Sequence variants of a minibinder against Arabidopsis RRP46

The target is the exosome complex exonuclease RRP46 homolog from Arabidopsis thaliana.

Target sequence: MEIDREDGRTPNQLRPLACSRNILHRPHGSASWSQGDTKVLAAVYGPKAGTKKNENAEKACFEVIWKPKSGQIGKVEKEYEMILKRTIQSICVLTVNPNTTTSVIIQVVHDDGSLLPCAINAACAALVDAGIPMKHLAVAICCCLAENGYLVLDPNKLEEKKMTAFAYLVFPNTTLSVLPEGSSVAEGEPVEHGIITSITHGVMSVDDYFLCVENGRAATASLSAFFRKNFQQSSSKAG

Starting binder sequence: GRYFVKIVFREEDIDENAIEDEEPDPRDGEWFIGSAGGKVYVFFTVESKEEKERMKKFVMREYGVTEEDLLEEKFEEVKEN

Predicted starting complex, target first:
């Protein structure tokens, strides 16, 4: 039996997207990203001189600080910080700013499901806004599995509570026209060819995972197109 | 039964200073695929060796790697008690 989504979406339909950049004036870059009622702010500070304990003479360092809507971070938020840090390090050119640390602050505004993908998309937008050299962009999505094997993309909070398993999937976005100056995508260099990061929660078979990846990847075209359109409109703004 | 699988491939030049990922607890059943430090790390749980081979082939296609790039492969039964 298929599950009817209470908001009327089809299984592979994303919620309405919104993105604004340069929303804060103290950070080097900032962005907000919304998927339906889920909204996250991202702020990028740096690069700046790192500490001796965290310095890397050959590469830039990133730190991610997750700020929930209220209260202190727990295990889930620490996992989100790790996933974000790994994703950022894989998509950024680390050799351009050795001996520096760049801080990425994630502030949850409202969580109506698919929070981590929303945060990853916000962070990517804020990194571009901050002029951080990047190899390519990333886009993220959540795919959920219902008890009867039915899959839905971009679940809201109610749907997340009902699902038996879900996968966070982070895919490369090869839109090059919006990358900051100093980005090192040269002709002939390999482009990331697969999932940058994926993590599952709950019981998931190999077949279910493949289906999640297939459906998630199919949705990246609309995410990438939205990202491209948003950044092209903003590129004409005066300093 | 269930089997825990770890597969590591070389994707690019290895960053000797990269922090390696901590292996998940096999009993949690969580799956992880990610690239870091020039390597692709894959952790998952399957019910058979055939499923492991299917996942391995998927990863090789996804990242454009081959058996020659294989650095580590582990296939171990998960003990529940």
């Amino acid at each position: 039996m298929e599950i009817d989504r209470e908001d009327g979406r089809t299984p592979n339909q994303l919620r309405p997207l919104a993105c604004s950049r340069n929303i804060l004036h103290r950070p080097h870059g900032s962005a907000s990203w919304s998927q339906g009622d889920t909204k996250v702010l991202a702020a990028v500070y740096g690069p700046k001189a790192g500490t001796k304990k965290n310095e890397n003479a050959e590469k830039a360092c990133f730190e991610v600080i997750w700020k929930p809507k209220s209260g202190q971070i727990g295990k889930v938020e620490k996992e989100y910080e790790m996933i974000l840090k790994r994703t950022i390090q894989s998509i950024c050119v680390l050799t351009v700013n050795p001996n520096t640390t760049t801080s990425v602050i994630i502030q949850v505004v409202h969580d109506d499901g698919s929070l981590l993908p929303c945060a990853i998309n916000a962070a990517c937008a804020a990194l571009v806004d901050a002029g951080i050299p990047m190899k390519h962009l990333a886009v993220a999505i959540c795919c959920c599995l219902a008890e009867n094997g039915y899959l839905v993309l971009d679940p809201n909070k109610l749907e997340e509570k009902k699902m038996t398993a879900f996968a966070y999937l982070v895919f490369p976005n090869t839109t090059l026209s919006v990358l900051p100056e100093g980005s090192s995508v040269a002709e002939g260099e390999p482009v990331e060819h697969g999932i940058i990061t994926s993590i599952t929660h709950g019981v998931m078979s190999v077949d279910d995972y493949f289906l999640c990846v297939e459906n998630g990847r199919a949705a990246t075209a609309s995410l990438s197109a939205f990202f491209r359109k948003n950044f092209q409109q903003s590129s004409s703004k005066a300093g | 039964g269930r089997y825990f699988v770890k597969i590591v491939f070389r994707e690019e030049d290895i960053d000797e200073n990269a922090i390696e990922d901590e292996e998940p607890d096999p009993r949690d059943g969580e799956w992880f695929i990610g690239s870091a430090g020039g390597k692709v790390y894959v952790f998952f749980t399957v019910e058979s060796k055939e499923e492991k081979e299917r996942m391995k082939k998927f990863v090789m296609r996804e990242y454009g790697v081959t058996e020659e790039d294989l650095l580590e492969e582990k296939f171990e039964e998960v003990k529940e008690n």

All structures and effects on binding described here are computational predictions, not measurements.

Step 1 makes D21→E and E62→Y in the starting binder, the initial baseline. Loop residue D21 forms a salt bridge with target R86, while helix residue E62 pairs with target R217 and contacts G194 and I195. When these changes are modeled, the complex is strongly destabilized. The binder cannot be placed reliably, so the cause is unclear, although tyrosine could not keep the salt bridge to R217.

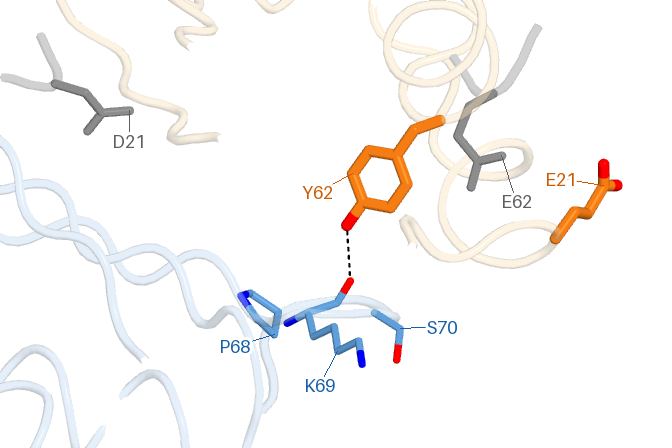
D21→E and E62→Y near target P68, K69 and S70 (blue), with the old binder overlaid on the new pose, old side chains in gray and new ones in orange. Only one of the repeated predictions is pictured each time, with dashes for its possible hydrogen bonds; the discussion ignores those that don't recur across predictions.

Step 2 combines D21→Y with R54→W in the helix, replacing the salt-bridge partners of target R86 and D207, respectively. Incorporating both is predicted to reduce affinity sharply. No dependable binding mode emerges. Trading complementary charges for bulky rings is a plausible cause, but neither change is isolated.

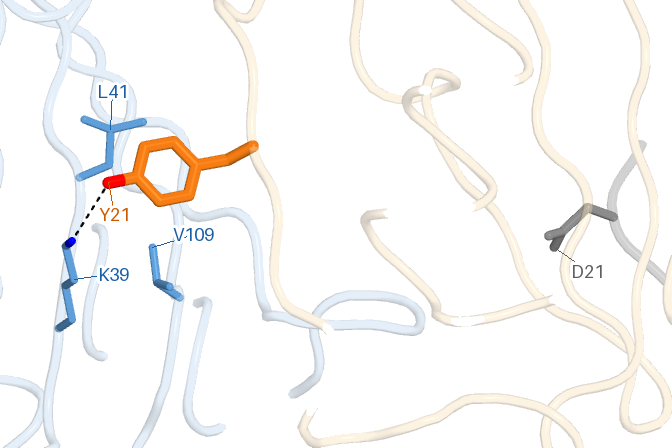
D21→Y near target K39, L41 and V109, with the old binder overlaid on the new pose.

Step 3 introduces S35→Q in strand 2 and Y63→V in the helix. S35 only grazes target R86, S90 and I196, and Y63 hydrogen-bonds to the backbone of target I195. Under these changes, predicted affinity hardly moves, and the baseline stays. Q35 rests against target S90, while V63 loses the hydrogen bond. New polar contacts from binder I14, D15 and N17 may offset the loss.

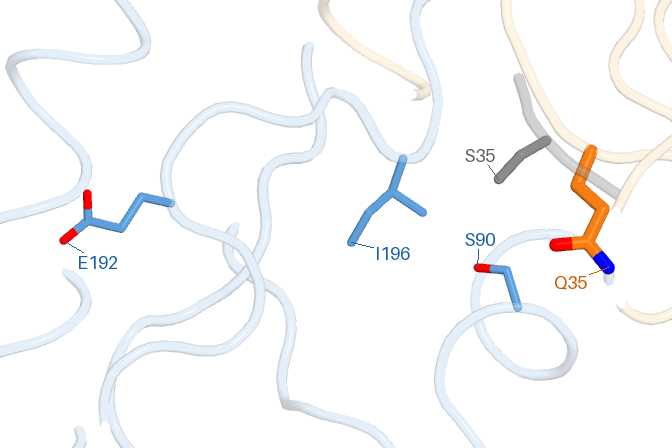
S35→Q with target S90, E192 and I196.

Step 4 makes F32→E in strand 2, where the phenylalanine lies against target R86 and I199. This aromatic-to-acidic change weakens predicted binding and is dropped. E32 forms a salt bridge with R86 and still touches I199, but binder I33 loses target Y209, and binder E62 loses its hydrogen bond to target I195. The new charge pair apparently does not repay these losses, and nearby target E79 may disfavor an acid.

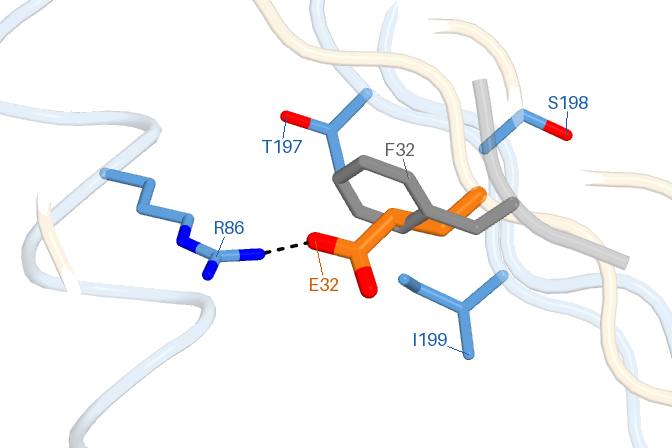
F32→E with target R86, T197, S198 and I199.

Step 5 pairs D21→P with F32→R. Both original residues contact target R86, and F32 also touches target I199. Relative to the baseline, the pair seems to favor complex formation strongly in the model, and it is carried forward. P21 packs against R86, and binder I19 reaches target M82. R32 keeps the I199 contact, forms a salt bridge with target E79 and hydrogen-bonds to the backbone of target T200. Arginine probably suits this site because its long stem can pack while its tip meets an acid. Proline may also stiffen the loop, and the credit cannot be divided.

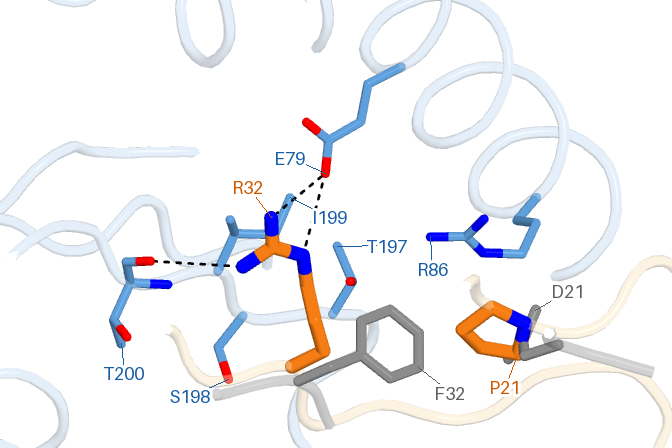
F32→R and D21→P with target E79, R86, I199 and T200.

Step 6 makes W31→I and S35→N in strand 2. W31 pairs through its backbone with target T200 and covers T200, S205, V206 and Y209, while S35 now pairs with the backbone of target I196. When the changes are modeled, the stability of the complex is essentially unaffected, and they are not kept. I31 preserves the backbone bonds and the Y209 contact, and N35 hydrogen-bonds to the I196 backbone. Strand pairing may matter more here than the large ring.

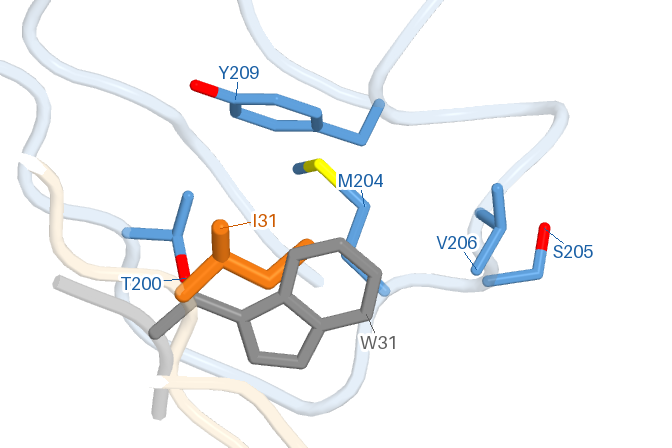
W31→I with target T200, S205, V206 and Y209.

Step 7 introduces I33→Q and R54→F. In strand 2, I33 pairs with the backbone of target S198 and leans on Y209, while R54 bridges to target D207. Incorporating these changes is expected to reduce affinity greatly. The binder's position becomes too uncertain to assign contacts. A polar group beside Y209, the missing charge opposite D207, or both could be responsible.

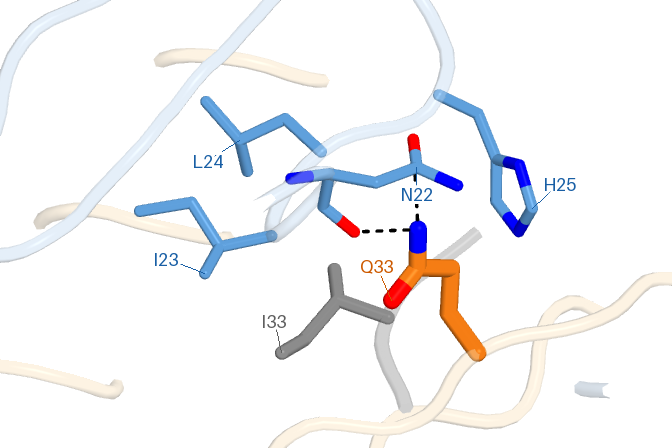
I33→Q near target N22, I23, L24 and H25, with the old binder overlaid on the new pose.

Step 8 makes I19→N in the loop and A36→Q in strand 2. I19 contacts target M82, and A36 just brushes target R86. Under this pair, predicted affinity moves steeply downward. N19 finds no lasting partner, and Q36 lies against R86, which binder P21 no longer touches. Binder E11 and E12 also approach the like-charged target E189. The larger residue at 36 may displace the loop, or the loop may need a hydrophobic residue at 19.

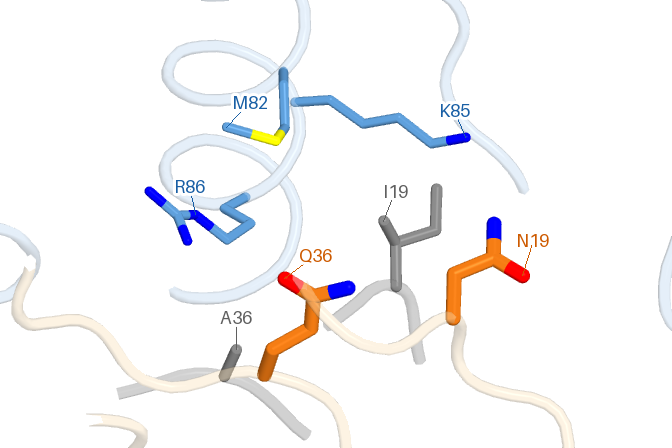
I19→N and A36→Q with target M82, K85 and R86.

Step 9 combines E30→T with Y63→K. Loop residue E30 touches target T200 and hydrogen-bonds to H201, and Y63 sits against target G194 and I195, bonding to the latter's backbone. These polar replacements leave predicted binding about as it is, and the baseline stands. T30 makes little contact, whereas K63 hydrogen-bonds to the backbones of target I195 and I196. Lysine appears able to take over tyrosine's role as a donor.

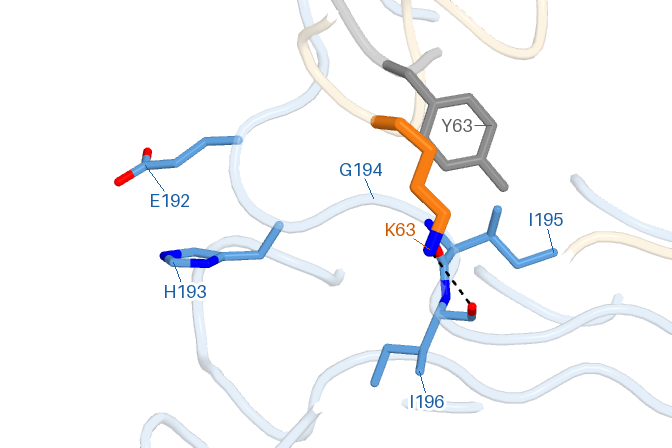
Y63→K with target G194, I195 and I196.

Step 10 makes R32→F and Y63→G. R32 engages target E79, I199 and T200, and Y63 contacts target G194 and I195. Relative to the baseline, the pair seems to disfavor complex formation strongly in the model. F32 packs against target R86 and I199 without a salt bridge, binder P21 loses R86, and G63 makes only a backbone hydrogen bond to target H193. This fits an important role for R32, though glycine could also loosen the helix.

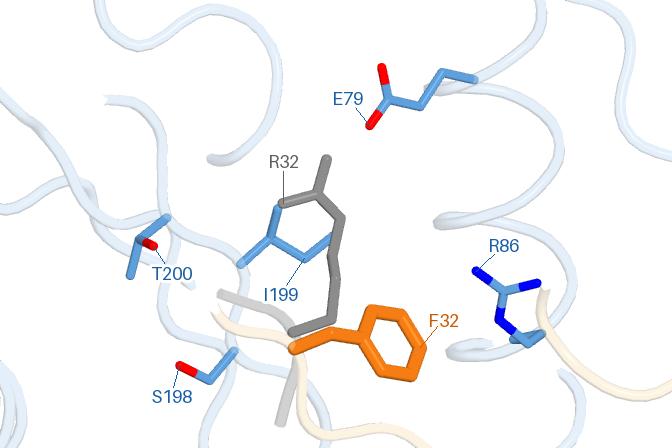
R32→F with target E79, R86, I199 and T200.

Step 11 introduces the loop changes E12→Y and E30→L. E12 has no persistent target contact, while E30 engages target T200 and H201. When both are modeled, the complex is greatly destabilized. Y12 reaches target P190, but L30 makes only glancing contact, and binder W31 loses target S205 and Y209. Leucine may fit this polar site poorly and disturb the adjoining strand, although Y12 could contribute.

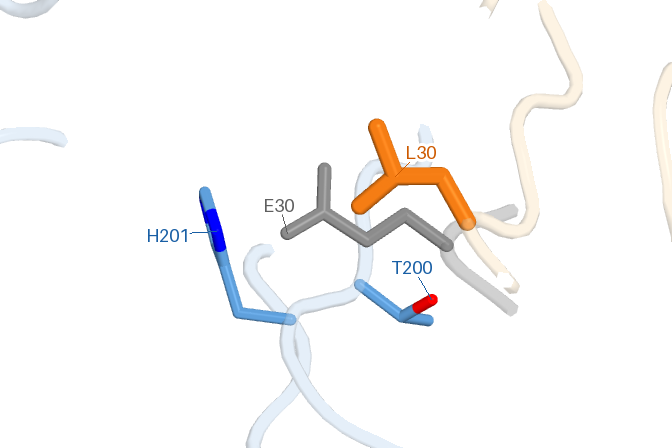
E30→L with target T200 and H201.

Step 12 pairs E11→Y with S35→N. Loop residue E11 touches and hydrogen-bonds to target H193, and S35 pairs with the backbone of target I196. Incorporating the two is predicted to reduce affinity. Y11 holds no stable contact, N35 bonds to the I196 backbone, and binder E30 comes near the like-charged target E79. Because N35 is tolerated in step 6, the change at 11 is the likelier cause.

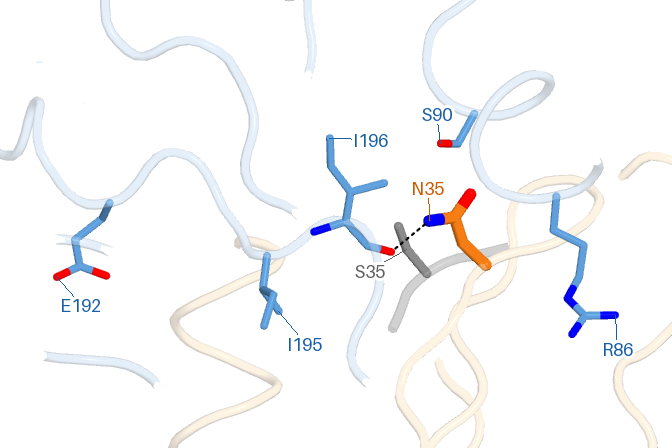
S35→N with target R86, S90, E192 and I196.

Step 13 makes M55→V and F58→V in the helix. Both original residues pack against target Y209 and F210, and F58 also reaches target I195 and V213. Under these changes, computed affinity falls far below the baseline. The binder shifts, leaving V55 on target V206 and V58 on F210, and binder P21 parts from target R86. Valine is probably too short to cover this hydrophobic patch, and its branched shape is also less favorable in a helix.

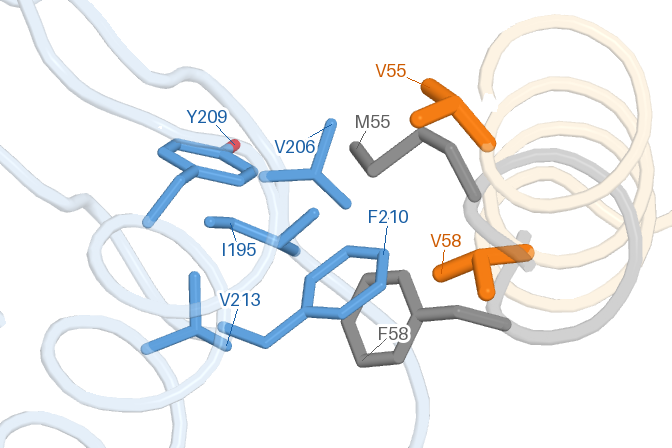
M55→V and F58→V with target I195, V206, Y209, F210 and V213.

Step 14 makes W31→I alone, replacing the ring that spans target T200, S205, V206 and Y209. This aromatic-to-aliphatic change slightly strengthens predicted binding and joins the baseline. I31 keeps the backbone pairing and still packs against T200 and Y209. Binder E12, I33 and R54 gain contacts with target K135, S198 and F210, respectively, while others lapse, including that of binder I19 with target M82. Isoleucine's preference for strands may help, although the same change shows no benefit alongside S35→N in step 6.

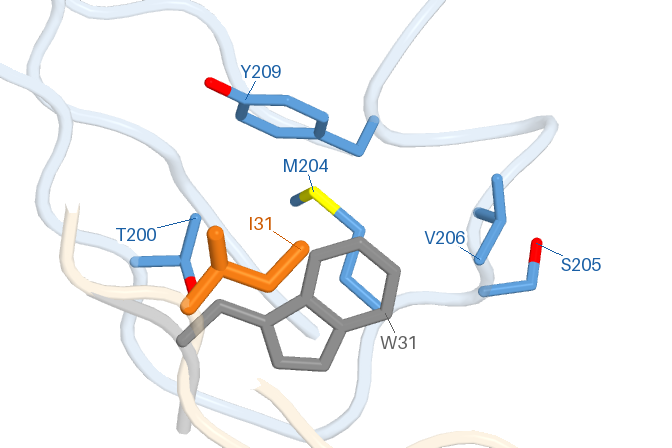
W31→I with target T200, M204, S205, V206 and Y209.

Step 15 combines S35→N with Y63→K. In this baseline S35 only skims the target, and Y63 touches target I195 and hydrogen-bonds to the I195 and I196 backbones. Relative to the baseline, the pair seems to favor complex formation slightly in the model, and both are retained. N35 settles against target S90, K63 keeps the hydrogen bonds, and the backbone of binder I19 bonds to target R86. These small additions may explain the gain, but neither change accompanies an improvement in its earlier pairings, so context probably matters.

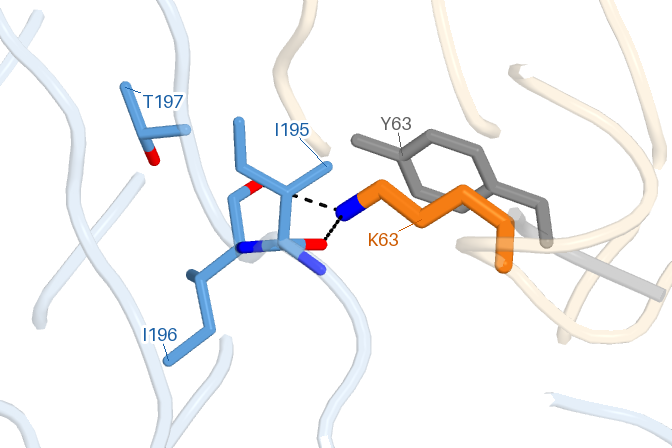
Y63→K with target I195, I196 and T197.

Step 16 makes E30→T alone, where the glutamate lies against target T200 and H201 and hydrogen-bonds to the histidine. When this change is modeled, the complex is about as stable as before, and E30 stays. T30 bonds to the T200 backbone instead, suggesting that one polar contact can substitute for another here.

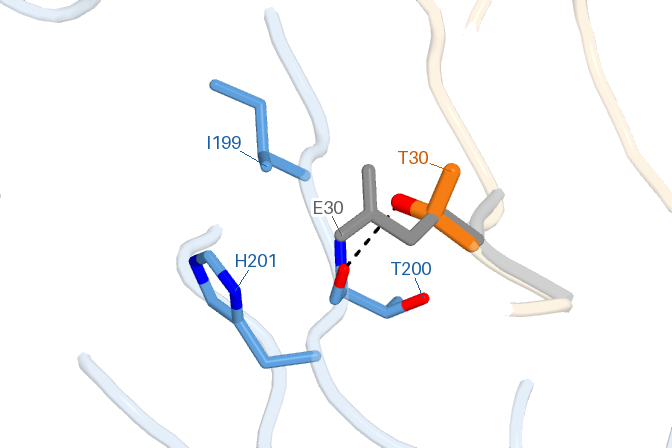
E30→T with target I199, T200 and H201.

Step 17 introduces E30→V and K63→M. E30 hydrogen-bonds to target H201, and K63 to the backbones of target I195 and I196. Incorporating the pair is expected to reduce affinity. V30 rests on target T200, M63 makes only faint contact, and binder E12 approaches the acidic target E187 and E189. Neither new side chain replaces the lost hydrogen bonds. Since valine at 63 is tolerated in step 3, the cost may arise at position 30 or from losing both polar groups together.

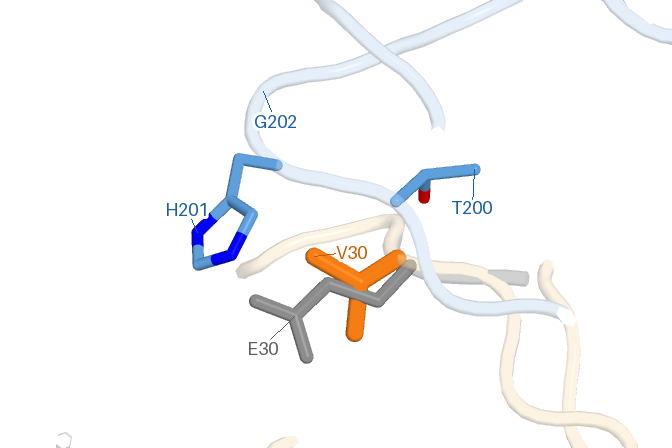
E30→V with target T200, H201 and G202.

The best design overall is that of step 15, carrying D21→P, W31→I, F32→R, S35→N and Y63→K. Its interface is modeled with confidence, and its predicted binding is far better than that of the start.

Final binder sequence: GRYFVKIVFREEDIDENAIEPEEPDPRDGEIRIGNAGGKVYVFFTVESKEEKERMKKFVMREKGVTEEDLLEEKFEEVKEN

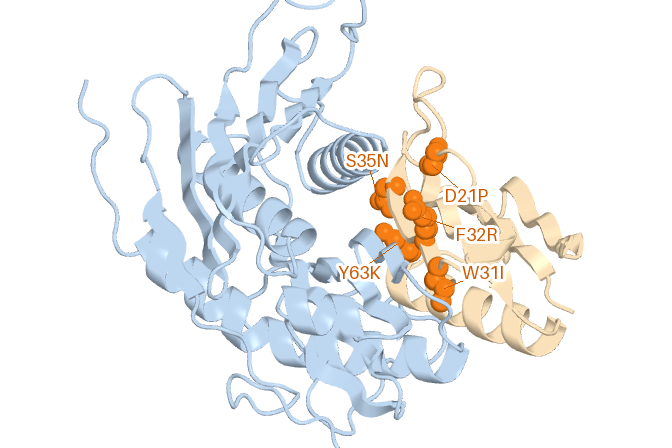
The whole final complex, with the target in pale blue, the binder in pale orange and side chains that differ from the start as orange spheres.

The predictions favor a binder that pairs a strand with target S198 to T200 and lays a helix across target V206, Y209, F210 and V213. On the binder strand, they favor isoleucine at 31 and 33, and arginine at 32 facing target E79, together with proline at loop position 21 against target R86. On the binder helix, they favor large hydrophobic residues at 55 and 58, flanked by R54 and E62 opposite target D207 and R217. Binder positions 30, 35 and 63 are more permissive, with glutamate or threonine fitting at 30, serine or an amide at 35, and lysine or tyrosine reaching the target backbone from 63.

The predictions disfavor an acid at binder position 32. On the less direct evidence of paired changes, they also disfavor shrinking 55 and 58, aromatic residues at 11, 54 or 62, hydrophobic residues at 30, and amides at 19, 33 or 36.